A surface that mixes greasy and charged side chains poses a double problem: a binder must cover the hydrocarbon without burying charges that have no partner. The site here, on an RNA polymerase sigma-70 region 4 domain-containing protein from unclassified Lachnospiraceae, spreads such a mixture over helices and a loop. The binder is a nanobody, and both chains are numbered sequentially.

Target: MRKKKEKEVEGFVKWELELFRNECNFTPDESMFFDLRNEGDGMSFEEIAGKMGYCMTKINKLSESVTEKIIKVLPLKEAFFKKYRDKYGE

Starting nanobody: EVQLVESGGGLVQPGGSLRLSCTTSTSISSFNIMGWYRQAPGKQRELVASILSDGSTLYADSMKGRFTISRDNARNTVFLEMNNLTTEDTAVYYCNAMVLVDVLPYIRYWGQGTQVTVSS

In silico complex, binder last:
């Protein structure tokens, strides 16, 4: 039998990203930060700061706000997995 | 290294109660979300209850009203109080903790699980 993993480092897949875009009520700045962070290979905070024209203090605040919104939605996604997979999946 | 250790599982009759405990090797305030999952034989692992760092809680619909998640930060312990148990609650119960690292990636930690068996 395969040993159960005790630690997992995970990324979100495409339908989960779409779920967050639609359920987290991001502001326009938060939505842009989220997209730049999570699409393709993802941009570093320094690269995002440059692209959006903000200082690092503002980028860190955006990250904190986005994180708080994701945390409130993530347990709902897992509690209602099939519903959300059907709604945002292909 | 982060470790989660569950305890409190066992055999109980239908209608009975159990309290599960999950003790962490680090401060539980360092996690964004802690919670309990369960996996019955032949089924996928499913969320039972979550508690967020701000103390707010969420329950899967089938557990609402019967199960209570709580925490004791001083003892680095998260609890699951289970009441009015039925045979459908028989499963291995897993403690889980999550940290979002700069939005992504996120890290999950799992305990080894504690067996809960509801049988007459």
């Amino acid at each position: 039998m395969r040993k159960k993993k005790e630690k997992e480092v995970e990324g979100f897949v495409k339908w989960e990203l779409e779920l967050f875009r639609n359920e987290c009520n991001f502001t326009p700045d938060e939505s842009m930060f989220f997209d730049l962070r999570n699409e393709g290979d993802g941009m570093s905070f320094e690269e995002i700061a440059g692209k959006m024209g903000y200082c690092m203090t503002k980028i860190n605040k955006l990250s904190e706000s986005v994180t708080e919104k994701i945390i409130k939605v993530l347990p709902l996604k897992e509690a209602f997995f099939k519903k959300y997979r059907d709604k945002y999946g292909e | 290294e982060v470790q989660l250790v569950e305890s409190g599982g066992g055999l109980v009759q239908p209608g009975g109660s159990l309290r599960l405990s999950c003790t962490t090797s680090t401060s539980i305030s360092s996690f964004n979300i802690m919670g309990w999952y369960r996996q019955a034989p032949g089924k996928q692992r499913e969320l039972v209850a979550s508690i967020l760092s701000d103390g707010s809680t969420l329950y899967a619909d089938s557990m609402k009203g019967r199960f209570t998640i709580s925490r004791d930060n001083a003892r680095n312990t998260v609890f699951l109080e289970m009441n009015n148990l039925t045979t459908e609650d028989t499963a291995v119960y897993y403690c889980n903790a999550m940290v979002l690292v700069d939005v992504l990636p996120y890290i999950r930690y799992w305990g080894q699980g504690t067996q809960v068996t509801v049988s007459s």

All structures and binding changes described here are computed predictions, with nothing measured in the lab. Each candidate is made from, and compared with, the current lead, initially the starting nanobody. Replacements come in pairs, so individual effects can only be inferred.

L52F/V103D leaves predicted affinity about the same, and the current lead stays. In CDR3, Asp103 trades valine's packing against target Phe33, Ser63 and Val66 for a salt bridge to target Arg37. In CDR2, Phe52 reaches beyond target Lys72 to Ile71 and Pro75. Gains and losses may cancel.

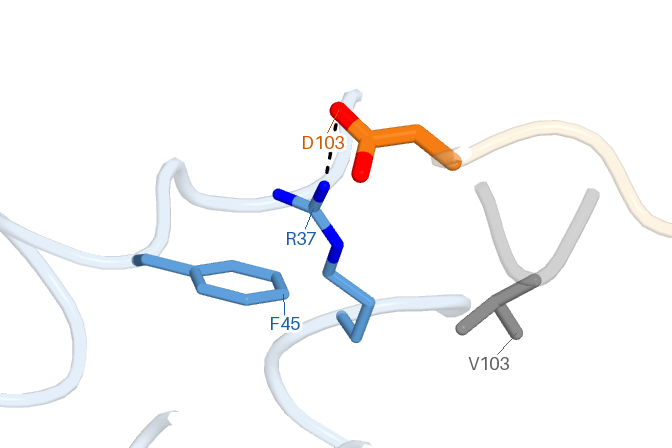
V103D near target Arg37 and Phe45, with the old binder overlaid on the new pose; old side chains are gray, new ones orange and target residues blue. Dashes in these pictures mark polar contacts in a single prediction; the text follows the consensus of the predictions, so the two can differ.

L58S/I107V is predicted to impair binding. Binder Leu58 had rested on target Pro75 and Leu76, and binder Ile107 on target Lys7. Both replacements remove hydrocarbon, but the candidate cannot be placed reliably, so lost packing is only a possible explanation.

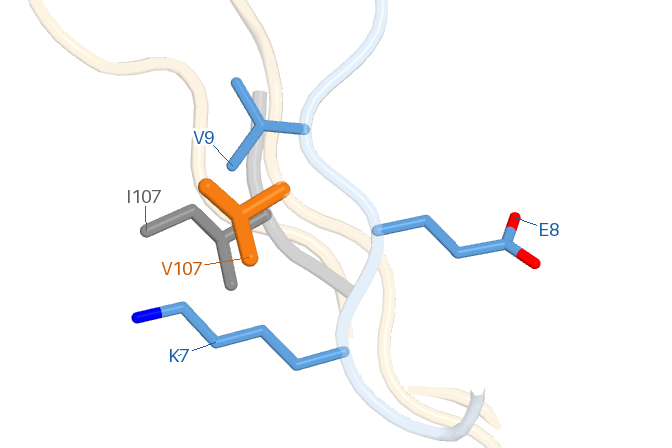
I107V beside target Lys7, Glu8 and Val9.

With V103H/Y106F, the modelled interaction gets weaker. Histidine brings a polar ring to valine's largely hydrophobic patch, while phenylalanine lacks the hydroxyl with which binder Tyr106 can hydrogen-bond to target Glu10. The new pose is too uncertain to confirm either explanation.

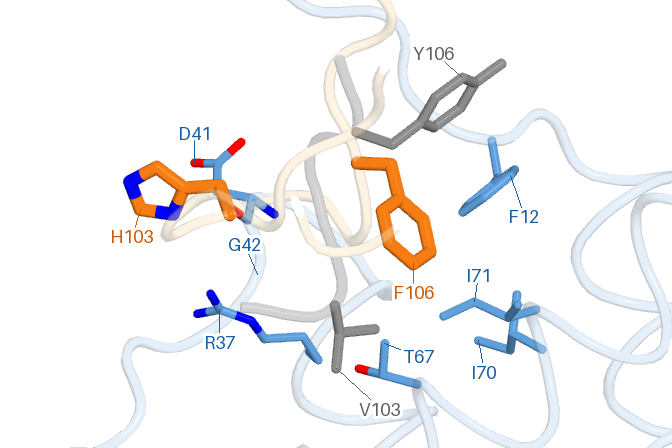
V103H/Y106F with target Phe12, Arg37, Thr67 and Ile70.

L104V/R108Q increases predicted affinity greatly and becomes the current lead. Val104 keeps leucine's contact with target Phe12 and exchanges Asn38 for Arg37, to which its backbone also hydrogen-bonds. Gln108 gives up salt bridges to target Glu10 and Glu78, but retains backbone pairing with Glu8 and adds another hydrogen bond there. The shorter side chains may seat CDR3 well enough to outweigh the lost charge pairs.

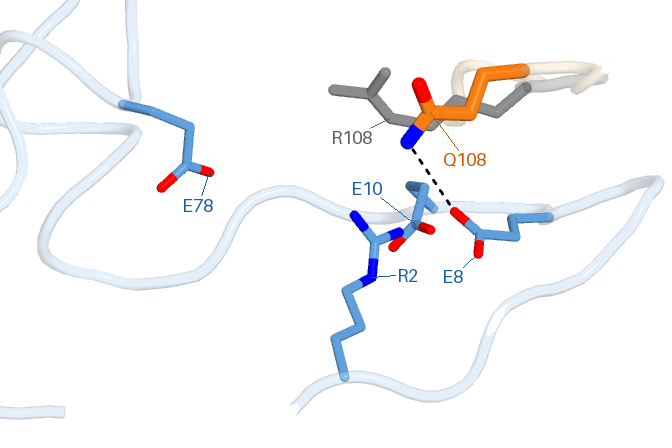
R108Q among target Glu8, Glu10 and Glu78.

I33V/Y109N is predicted to bind far worse. In CDR1, Ile33 spans target Ile71, Leu74 and Pro75, whereas valine reaches only Ile71. Asn109 loses tyrosine's contact with target Lys7, and the neighbouring backbone pairing with target Glu8 disappears. The hold on both helix and loop seems to loosen.

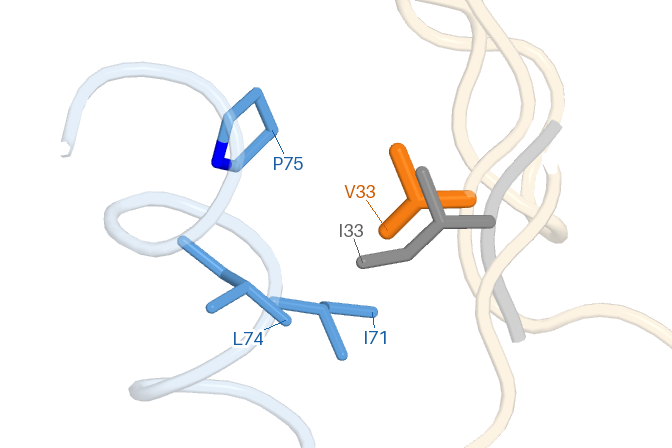
I33V facing target Ile71, Leu74 and Pro75.

Predicted affinity also decreases sharply with I33V/V103G. Besides the shortening at binder position 33, glycine removes the side chain that lay against target Phe33 and Val66. Reduced hydrophobic burial is plausible, although no dependable pose emerges.

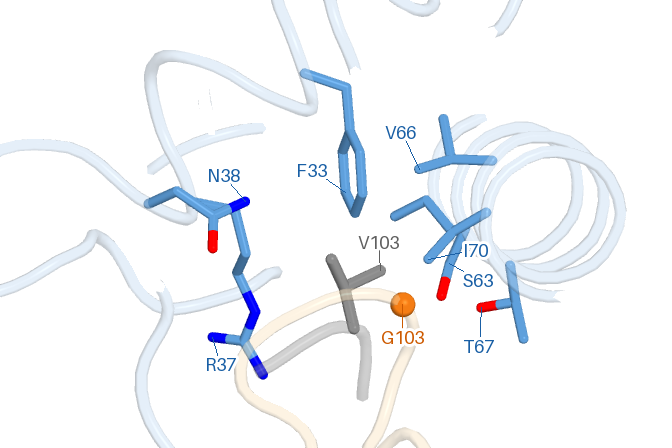
V103G with target Phe33, Ser63 and Val66.

S50T/L58V is predicted to destabilize the complex. In CDR2, Thr50 meets target Pro75 as serine did, but Val58 touches target Leu76 instead of Lys72 and Pro75. Valine may cover this helix less well than leucine.

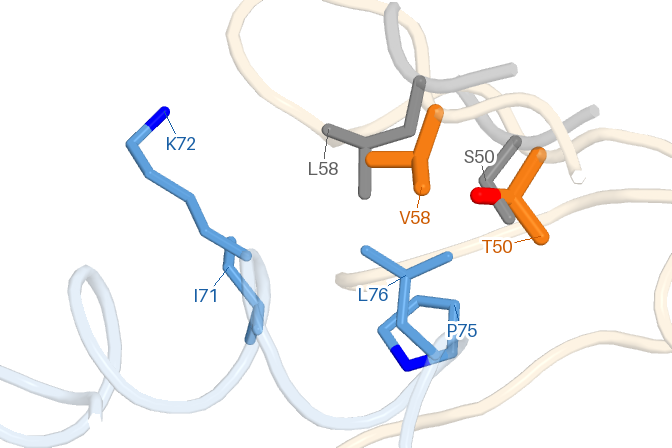
S50T/L58V near target Lys72, Pro75 and Leu76.

S56R/P105G makes the modelled interaction stronger, and both replacements join the current lead. Arg56 lies against target Lys72, which serine only grazed, despite their like charges and the loss of binder Asp54's salt bridge to that lysine. Gly105 surrenders proline's packing with target Val9, but binder Val101 takes it up, while binder Val103 gains target Phe34 and a backbone hydrogen bond to Asn38. Glycine's flexibility may let its neighbours settle closer.

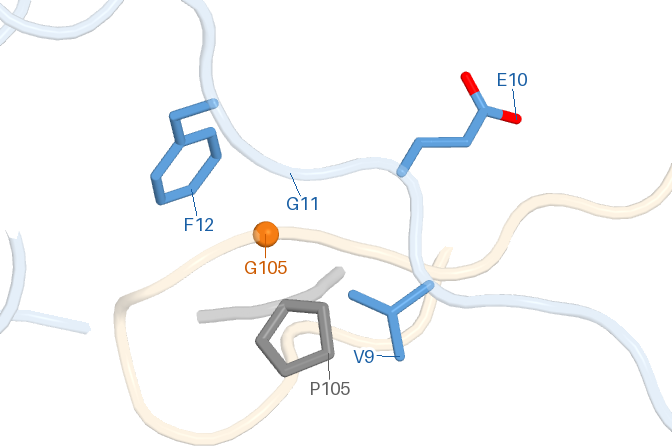
P105G along target Val9, Glu10, Gly11 and Phe12.

For S53Y/I107T, predicted affinity decreases. Tyr53 makes more contact than serine, hydrogen-bonding to target Glu68 and leaning on Ile71, yet its CDR2 neighbours lose packing with target Lys72 and Leu76. The more polar Thr107 leaves target Lys7 and Val9 for Glu8. The new contacts apparently fail to repay the old.

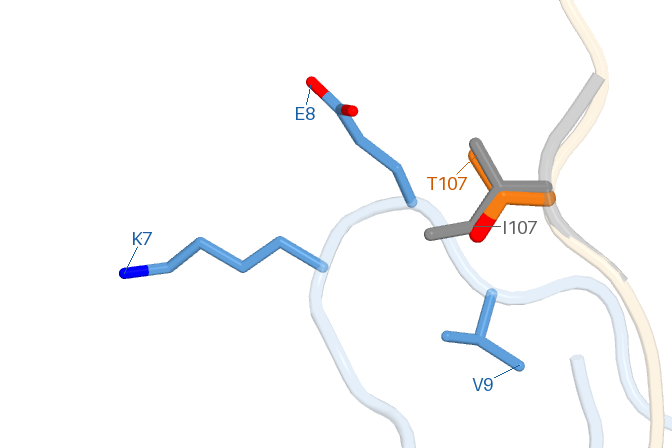
I107T next to target Lys7, Glu8 and Val9.

G105T/Y106H is predicted to impair binding severely. Tyr106 had hydrogen-bonded to target Glu10 and Lys77 while contacting Phe12 and Leu74. Histidine keeps the backbone pairing with Glu10 but loses Lys77 and Leu74, suggesting that bridging loop and helix matters. Thr105 adds packing with target Glu10, possibly at a cost in flexibility.

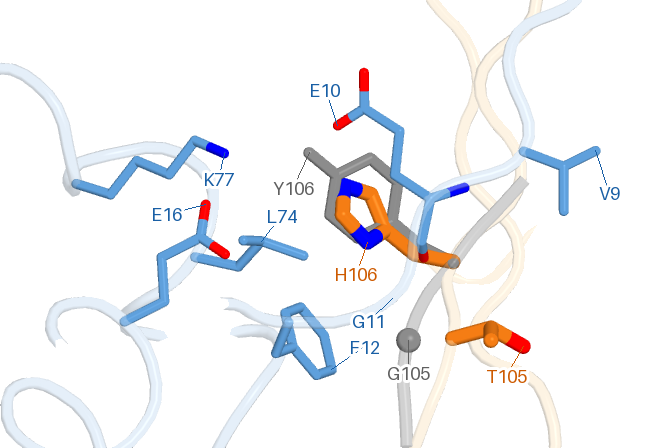
G105T/Y106H with target Glu10, Phe12, Leu74 and Lys77.

The candidate L58W/V104K is predicted to bind worse. Despite its size, Trp58 touches only target Pro75, where leucine also reached Lys72 and Leu76. Lys104 preserves valine's backbone pairing with target Phe12 and contact with Arg37, but a positive charge beside that arginine may be unwelcome.

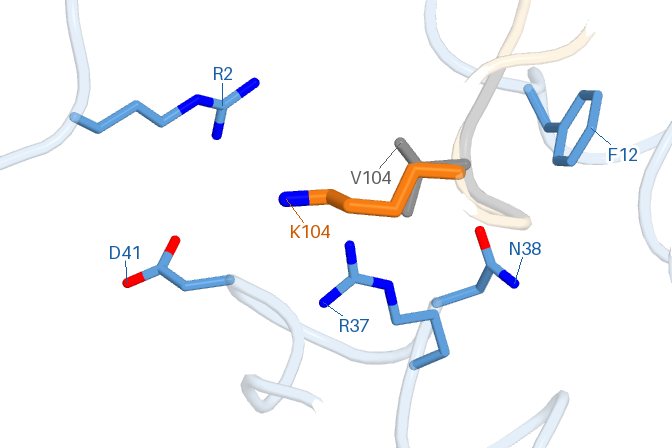
V104K near target Phe12 and Arg37.

With L52M/V103W, the modelled interaction gets much weaker. Met52 retains leucine's contacts with target Ile71 and Lys72. Trp103, however, rests only on target Arg37, abandoning Phe33, Phe34, Ser63, Val66 and the hydrogen bond to Asn38. The indole is probably too bulky for valine's pocket.

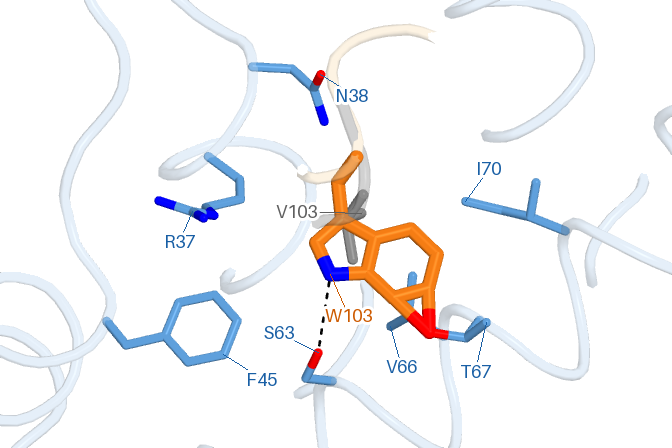
V103W with target Arg37, Asn38, Ser63 and Val66.

V103M/Y109Q is predicted to destabilize the complex greatly. Met103 keeps most of valine's partners, exchanging target Phe34 for Thr67, while Gln109 loses tyrosine's contact with target Lys7. As with Y109N, removing an aromatic ring from beside the lysine may be costly, though methionine could also fit poorly.

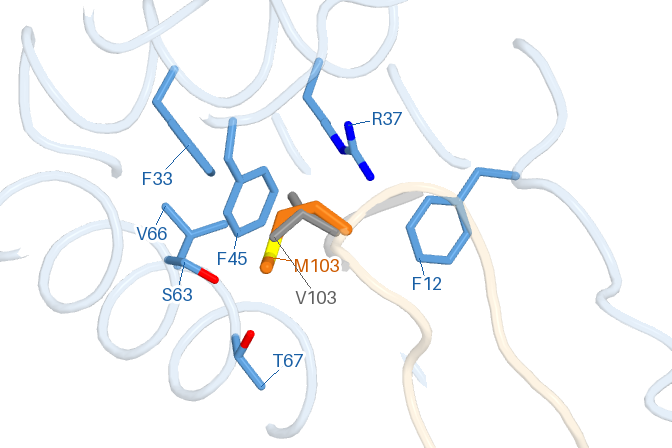
V103M among target Phe33, Ser63, Val66 and Thr67.

V104A/G105T lowers predicted affinity. Ala104 still touches target Arg37 but no longer pairs with the backbone of Phe12. Thr105 again meets target Glu10 as binder Val101 loses target Val9, hinting that threonine disturbs the loop shape that glycine allows.

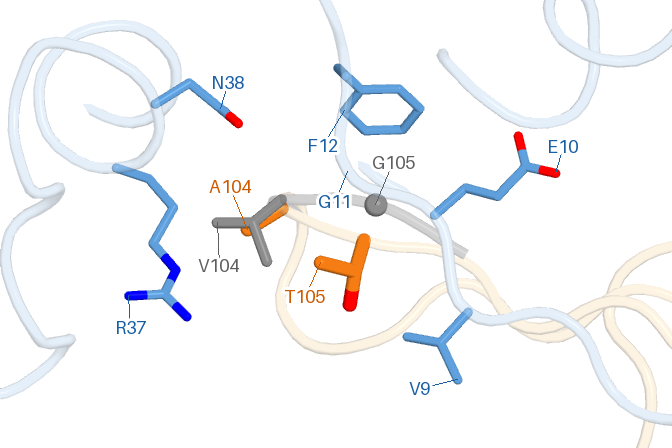
V104A/G105T beside target Val9, Glu10, Phe12 and Arg37.

L58G/M98Q is predicted to bind much worse. Gly58 merely brushes target Pro75, giving up leucine's broad cover of the helix. In CDR3, Gln98 loses methionine's packing with target Leu74 and hardly reaches Lys77. Both changes likely leave hydrophobic surface poorly covered.

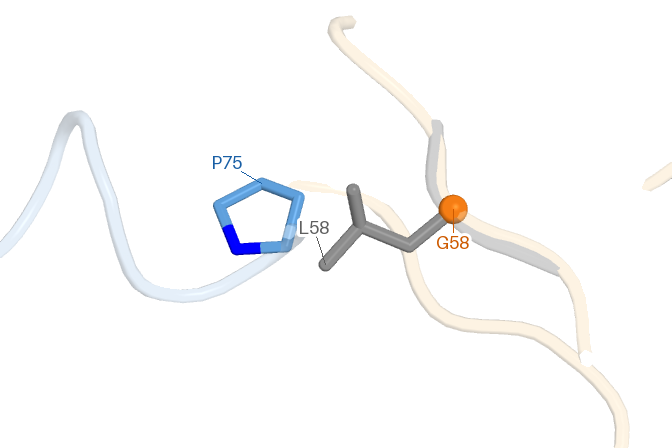
L58G near target Pro75, with the old binder overlaid on the new pose.

Predicted affinity falls steeply with L52E/L100F. Glu52 keeps target Ile71 but loses leucine's contact with Lys72 and forms no salt bridge, leaving a charge against hydrocarbon. Phe100 adds target Ile70 to leucine's partners Phe12, Thr67, Ile71 and Leu74. Binder Ile33 and Leu58 both lose some helix contact, so the rigid ring may act as a wedge.

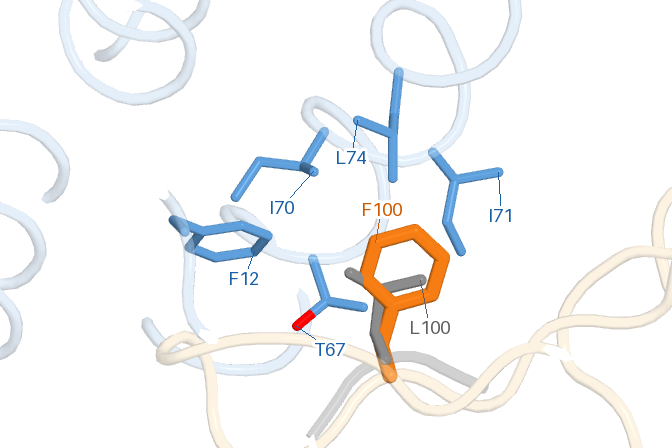
L100F among target Phe12, Thr67, Ile70, Ile71 and Leu74.

L58Y/Y106M weakens the modelled interaction greatly. Tyr58 hydrogen-bonds to the backbone of target Lys72, but its packing narrows to Pro75. Met106 retains only backbone pairing with target Glu10, losing tyrosine's other hydrogen bonds and its packing with Glu10, Phe12 and Leu74. A flexible thioether seems a poor substitute for a phenol here.

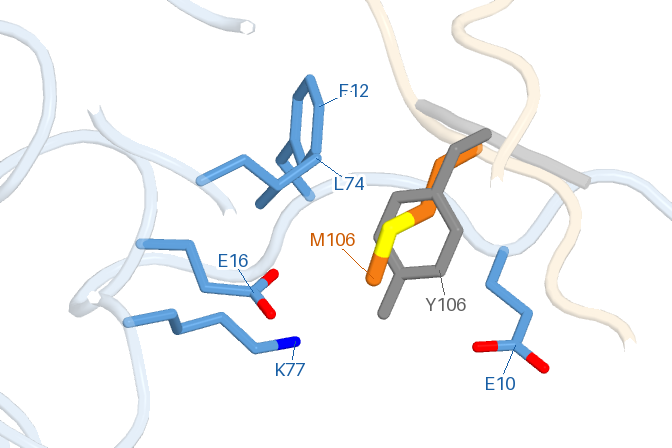
Y106M with target Glu10, Phe12, Leu74 and Lys77.

S53R/L100M is predicted to improve binding and becomes the current lead. Met100 exchanges target Leu74 for Ile70, and the backbone hydrogen bond of binder Asp102 moves from target Arg37 to Thr67. Phenylalanine also reached Ile70, so any advantage of methionine may lie in its pliability. Arg53 has no stable partner, where serine grazed target Ile71, so contacts leave its role unexplained.

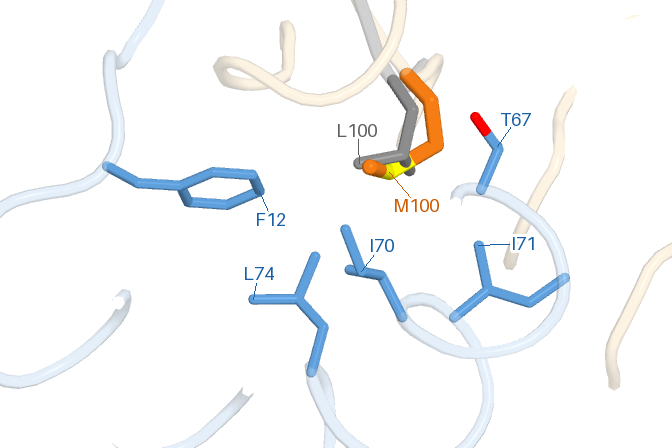
L100M among target Phe12, Thr67, Ile70, Ile71 and Leu74.

The best design overall carries S53R/S56R/L100M/L104V/P105G/R108Q. It has a confidently modelled interface and is predicted to bind far better than the start.

Final nanobody: EVQLVESGGGLVQPGGSLRLSCTTSTSISSFNIMGWYRQAPGKQRELVASILRDGRTLYADSMKGRFTISRDNARNTVFLEMNNLTTEDTAVYYCNAMVMVDVVGYIQYWGQGTQVTVSS

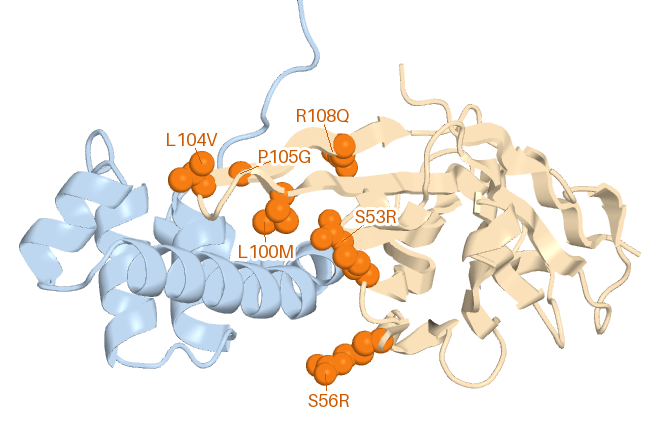
The final complex, with the target pale blue, the binder pale orange and the changed side chains as orange spheres.

The predictions favor a binder whose CDR3 joins the target's loop to its helices. That means compact Val103 against target Phe33, Phe34 and Val66, pliable Met100 against target Ile70 and Ile71, and Tyr106 linking target Glu10 and Phe12 to Leu74 and Lys77. Binder Val104, Gly105 and neutral Gln108 appear to suit this arrangement, while Ile107 and Tyr109 cover target Lys7. Along the target helix from Ile71 to Leu76, the favored binder side chains are hydrophobic: Ile33, Leu52, Leu58 and Met98.

The predictions disfavor candidates that shrink these hydrophobic residues, put rings at binder positions 58 or 103, or replace either tyrosine at 106 or 109. Here, a close fit appears to count for more than an extra salt bridge.